The target is a putative pterin-4-alpha-carbinolamine dehydratase from Pseudomonadota.

Target sequence: MIHKLTSEERATQIAALHGWQAATGRDAIQRQFKFADFNEAFGFMTRVAIKAQEMDHHPEWFNVYDKVEITLSTHEANGVTERDIRLAAFIDSITA

Starting binder: DELEEEIEEIEEEFEEEIDDSIKVFFKSMDELLDAIKKKKGKDAKFSKDDLKFMSMFFENFLKNLGYIFKEFEKKKAEAKAKN

Folding the sequences together gives this model.
């Protein structure tokens, strides 16, 4: 059973992460990344995609050259769940 | 002929970045394919969601190849403007 985090739970979990923040106007978390070039950005996105496939939980993302923006939310719950937090933590573990 | 030499250097950088990007792309696609097969087994067929996800990656790669090309054309134009 997938539970949407309360605003308090979400704030606590965001505080434990690096660089993630609540998205404006939506129950979602978001982080922006910048890499040395496109190859680094695409390799990063590939690592995230592999983890997302393993979790059966996919990010919303946007990439232009060396920049990536990732937004995490769970559609079934209409908001941020533990799945989003777990993926965000993985992403933190492969970024600086 | 300093301009010609600078243009050649920029073109060599472009070729290297494209070669590297192609290598990263094929490695990435192999890894994604392996991840899908690991979850579904060797004889599993790709779902519509799998194909959509792979297609989005391919489209994003092609878009960014165009961006790399534009950046190197810009560098060449800047070199010409300095002379």

Every structure and binding outcome here comes from computation rather than experiment.

## Mutant 1

Our calculations indicate that D50->L, N60->Y, K63->Y and N64->F together disfavor complex formation. All four put bulkier, more hydrophobic side chains on the binder's second helix. Neither the starting design nor the mutant docks in a reliable orientation, so contacts cannot explain the difference. The start remains the baseline.

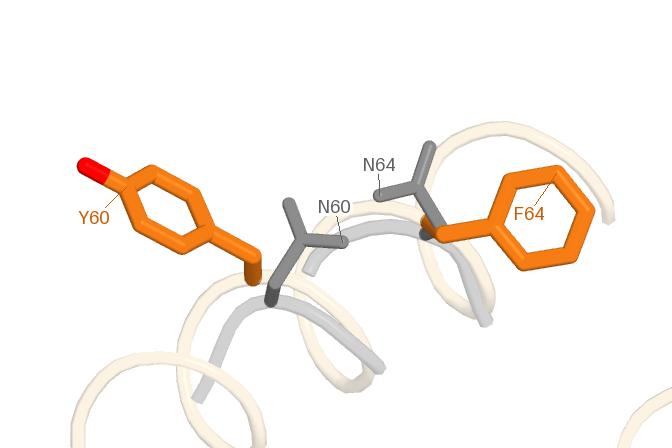
N60->Y and N64->F, with the old binder laid onto the new pose and old side chains gray, new ones orange; no target residue, otherwise blue, is near enough to draw. Each close-up shows one of several predicted models, with close polar atoms joined by dashes; a bond that most other predictions lack is treated as absent in the text.

## Mutant 2

With S28->K and A35->Q, the predicted interaction is undermined. Two small side chains on the binder's first helix give way to long polar ones. The binder's placement stays uncertain, and both changes are dropped.

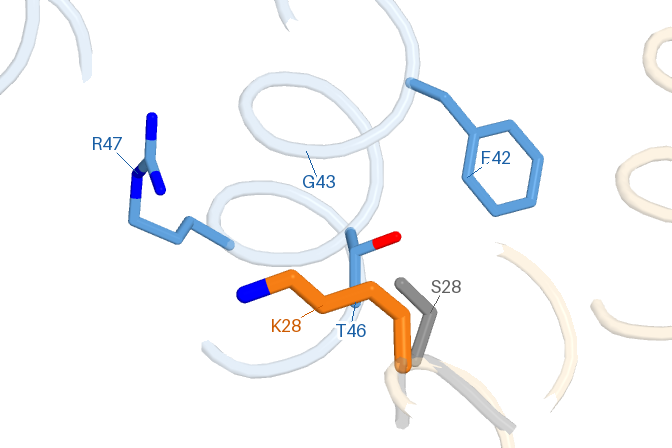
S28->K beside target F42, G43, T46 and R47.

## Mutant 3

N64->I, compared with the baseline, is predicted to reduce affinity. Replacing this second-helix amide with a branched hydrocarbon removes its capacity for hydrogen bonding, but without a trustworthy pose no particular bond can be blamed. N64 stays.

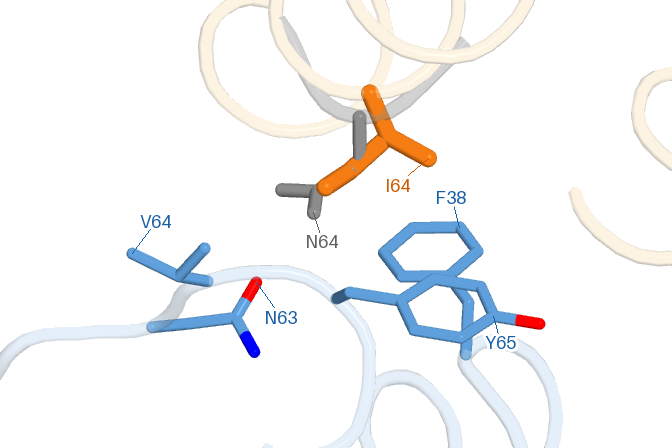
N64->I beside target F38, N63, V64 and Y65.

## Mutant 4

In the calculations, F25->K and I36->R disfavor complex formation. They trade two hydrophobic residues of the first helix for positive charges. The complex is still too poorly defined to show why this fares worse, and the baseline stands.

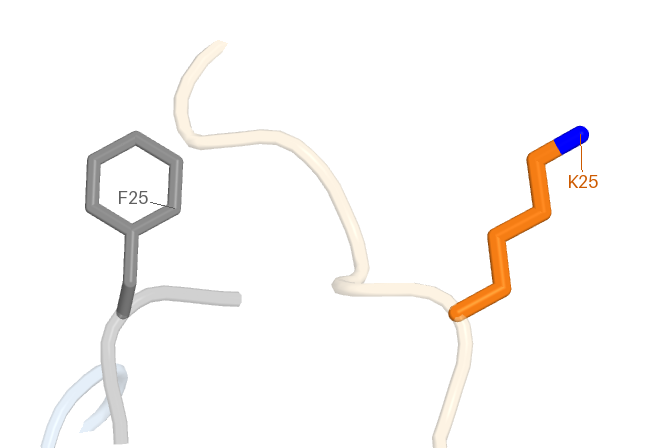
F25->K, with the old binder laid onto the new pose and no target residue within drawing range.

## Mutant 5

Through V24->M, D49->K and S55->K, the modelled interaction is reinforced, and this mutant becomes the baseline. A well-defined pose now appears. On the binder's first helix, M24 lies against target N39 and G43. On the second, K49 forms a salt bridge with target D56 and rests on H58, while K55 makes no lasting contact.

The original aspartate at 49 would likely repel target D56, and methionine reaches farther than valine. Either could account for the gain.

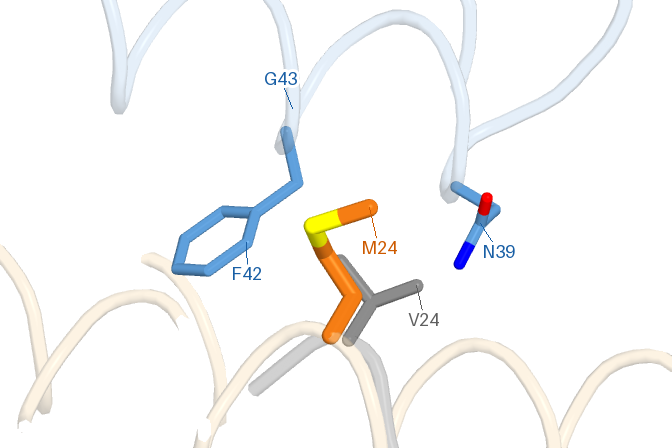
V24->M beside target N39, F42 and G43.

## Mutant 6

K39->R is expected to enhance affinity relative to the baseline, and is kept. The lysine, in the loop between the binder's helices, hydrogen-bonds to the backbone of target Q53. Arginine retains that bond, adds one to the Q53 side chain, and lies against target D56 in a salt bridge. Its broad guanidinium group can serve several partners at once, which probably explains the advantage.

Elsewhere, binder E71 settles against target Y65, while binder D50 loses its bond to target Q53 and sits near the like-charged D56.

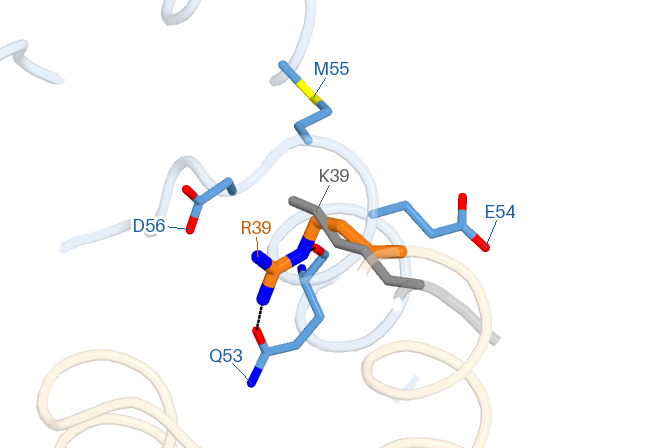
K39->R beside target Q53, E54, M55 and D56.

## Mutant 7

Our calculations indicate that E17->K and M24->L, both on the first helix, disfavor complex formation. Binder E17 hydrogen-bonds to target Y65 and packs against it, whereas lysine only grazes Y65 and N39. Leucine at 24 keeps methionine's contacts with target N39 and F42 but loses G43. Binder S21 also trades packing on target F38 for a bond to N39.

These losses apparently outweigh any relief from removing a negative charge near target D37. Neither change is kept.

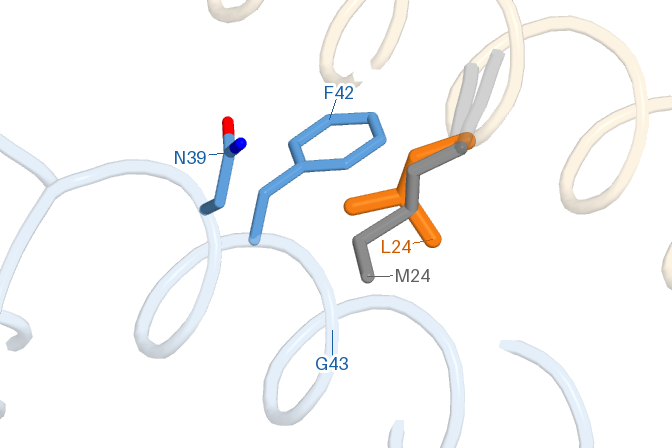
M24->L beside target N39, F42 and G43.

## Mutant 8

Due to E71->H, the computed interaction is strengthened, and histidine joins the baseline. Both side chains pack against target Y65 from the binder's second helix, so the contacts do not explain the gain. An imidazole ring may simply suit a tyrosine neighbor better than a carboxylate does.

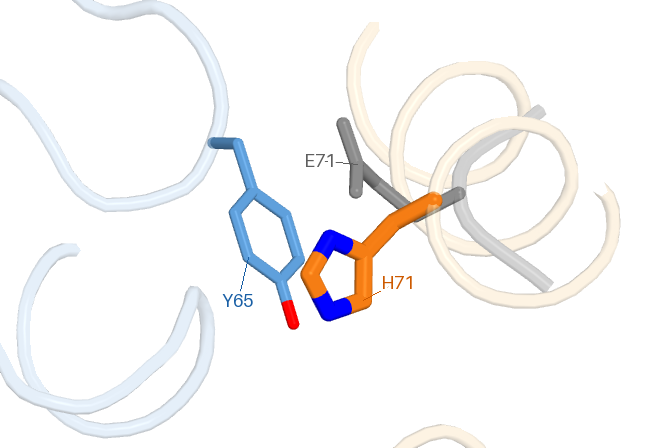
E71->H beside target Y65.

## Mutant 9

D20->N with S28->A is predicted to enhance affinity over the baseline, and both first-helix changes carry forward. Position 20 only brushes target N39, before and after. Alanine at 28 stays against target T46 but gives up serine's hydrogen bond to it and its contact with F42.

Farther along, binder L32 and A35 now meet target Q53, and binder K38 meets E54. The helix may seat better overall, though the two changes cannot be credited separately.

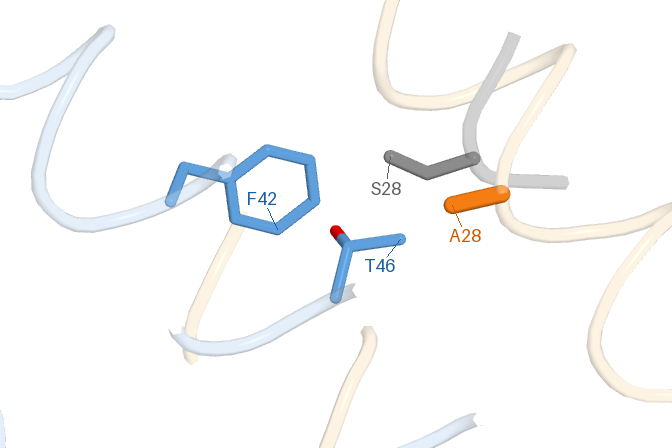
S28->A beside target F42 and T46.

## Mutant 10

The calculations show I36->A, K48->P and Y67->G strongly disfavoring complex formation. The binder loses its defined pose, and the changes are discarded. In the baseline, first-helix I36 barely reaches target Q53, while on the second helix K48 has no steady partner and Y67 packs against target V64. Proline and glycine both tend to destabilize helices, so damage to the fold may compound the lost packing.

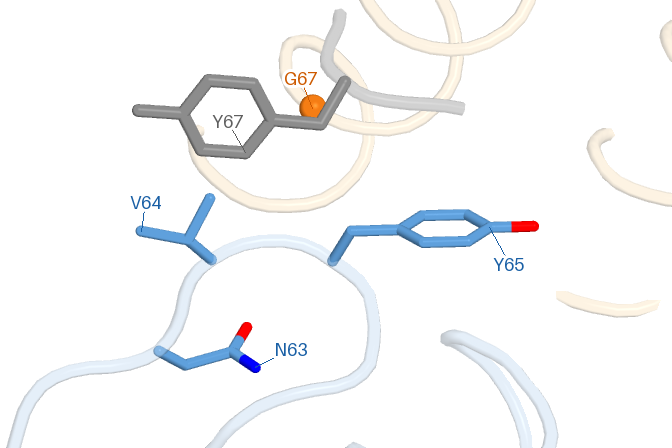
Y67->G beside target N63, V64 and Y65.

## Mutant 11

With E16->R, S21->G, F25->L and K74->R, the predicted interaction is reinforced, giving a new baseline. On the first helix, R16 just reaches target N39, and L25 takes over phenylalanine's packing against target F42. G21 gives up serine's contact with target F38 and bond to N39, only skimming N39 and F42. Position 74, on the second helix, has no stable target contact either way.

Binder A35 gains contact with target E54. Smaller side chains at 21 and 25 might let the helix settle more comfortably, but the contacts offer no clear cause.

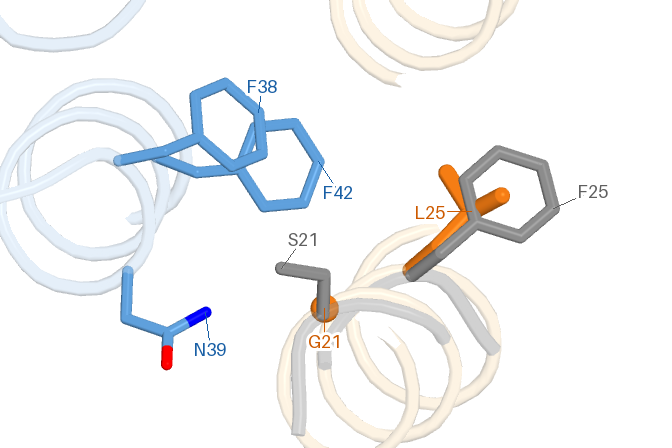
S21->G and F25->L beside target F38, N39 and F42.

## Mutant 12

Y67->G alone, compared with the baseline, is predicted to reduce affinity sharply. The tyrosine's packing against target V64 disappears, and glycine scarcely touches Y65. Binder L32 also loses its packing on target Q53.

This change could therefore explain much of the loss in mutant 10. The ring probably matters as a cover for the valine, and glycine may also loosen the helix. Y67 is retained.

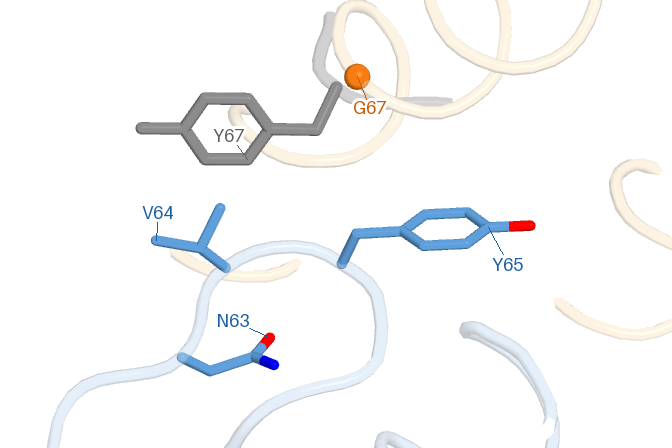
Y67->G on its own, beside target N63, V64 and Y65.

## Mutant 13

Our calculations indicate that K63->E, N64->M, Y67->K and H71->T greatly disfavor complex formation. No reliable pose survives, and the baseline stands.

These second-helix residues face the target's F62 to Y65 stretch. Binder K63 makes only glancing contact, but N64 packs against target F38 and hydrogen-bonds to the N63 side chain and the backbone of N63 and Y65. Methionine cannot reproduce that network. The mutant also removes the rings of binder Y67, which covers target V64, and H71, which both packs against and bonds to Y65.

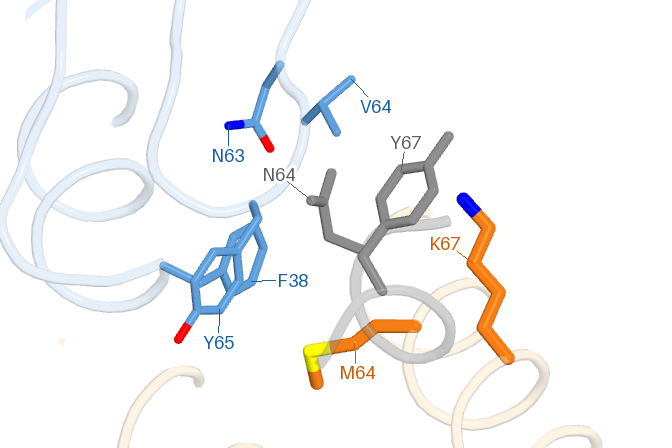
N64->M and Y67->K beside target F38, N63, V64 and Y65.

## Mutant 14

Due to E6->D, I10->A and K40->L, the modelled interaction is severely undermined, and all three are rejected. The pose becomes uncertain, although none of the original residues steadily touches the target. Positions 6 and 10 lie on the first helix and 40 in the loop, so an indirect effect on the binder's shape is plausible.

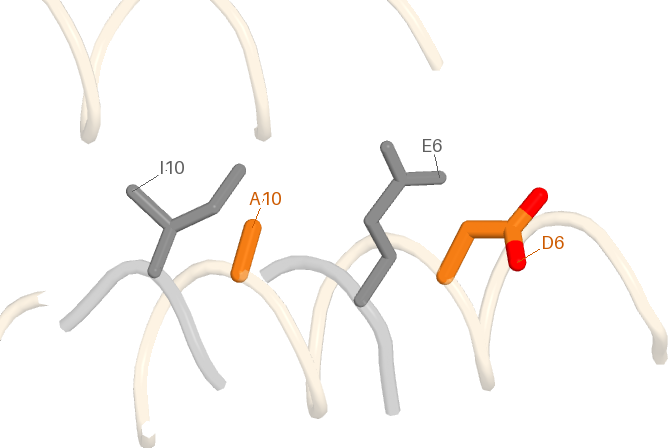
E6->D and I10->A, with the mutant laid onto the earlier design's pose and no target residue close enough to draw.

## Mutant 15

E17->L, M24->Q, L32->I and K49->E are together expected to lower affinity far below the baseline, and are not kept. Binder L17 still packs near target N39 and Y65, but lacks glutamate's hydrogen bonds to Y65 and to the backbone of F38 and N39. Binder Q24 adds bonds to target N39. Binder I32 loses contact with target I50 and a backbone bond to Q53, while binder A35 slips off Q53 and E54.

On the second helix, E49 forfeits lysine's salt bridge and backbone bond with target D56. The charge reversal is a likely contributor, though it is not isolated.

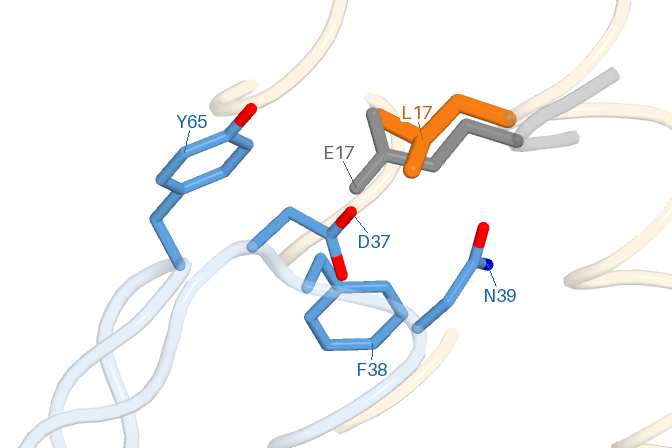
E17->L beside target D37, F38, N39 and Y65.

## Mutant 16

In the calculations, F53->A heavily disfavors complex formation, leaving no dependable pose. From the second helix, binder F53 nestles among target A49, H58, P59 and W61. A methyl group cannot fill that space, which suggests that the ring is a main anchor. F53 stays.

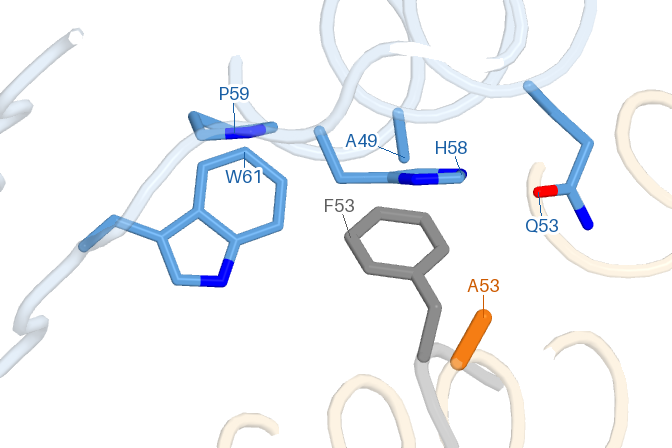
F53->A, with the mutant laid onto the earlier design's pose beside target A49, Q53, H58, P59 and W61.

## Mutant 17

With K40->L alone, the predicted interaction is weakened, though less than in mutant 14. Neither side chain holds a target contact. Binder F53 gains contact with target Q53, but binder L32 and A35 lose theirs, so the loop change may shift the end of the first helix. K40 is retained.

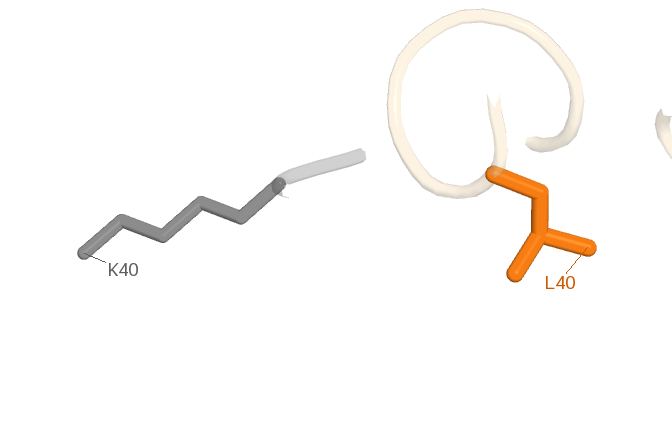
K40->L, with the old binder laid onto the new pose and no target residue near enough to show.

## What the target wants

The best design is mutant 11, which has a confidently modelled interface and is predicted to bind far better than the start.

Final binder: DELEEEIEEIEEEFEREIDNGIKMLFKAMDELLDAIKKRKGKDAKFSKKDLKFMKMFFENFLKNLGYIFKHFERKKAEAKAKN

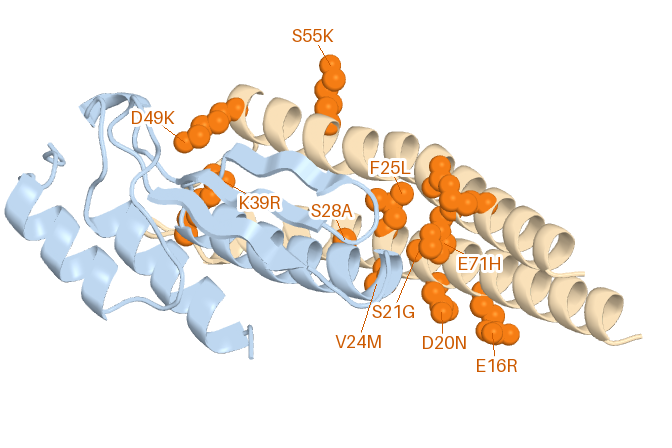
The final complex, with the target pale blue, the binder pale orange and side chains that differ from the start as orange spheres.

The predictions favor a hydrophobic center supplied by both helices. Binder F53 fits beside target P59 and W61, while F57, F61 and I68 cover a surface that includes target F38, F42 and M45. Binder M24, L25, A28 and L32 follow the target helix from N39 to Q53. Single changes support large rings at binder 53 and 67; the case for the other hydrophobic residues rests on modelled contacts or grouped changes.

At one edge, the predictions favor positive side chains: binder R39 and K49 pair with target D56, and K38 with E54. At the other, around target N63 to Y65, they favor hydrogen bonding from binder E17, N60, N64 and H71, with Y67 over target V64.

The calculations argue against stripping the rings from binder 53 or 67, making 64 hydrophobic, and, less directly, placing an acid at 49. Residues away from the target also deserve care, since replacing binder K40 with leucine lowers predicted affinity.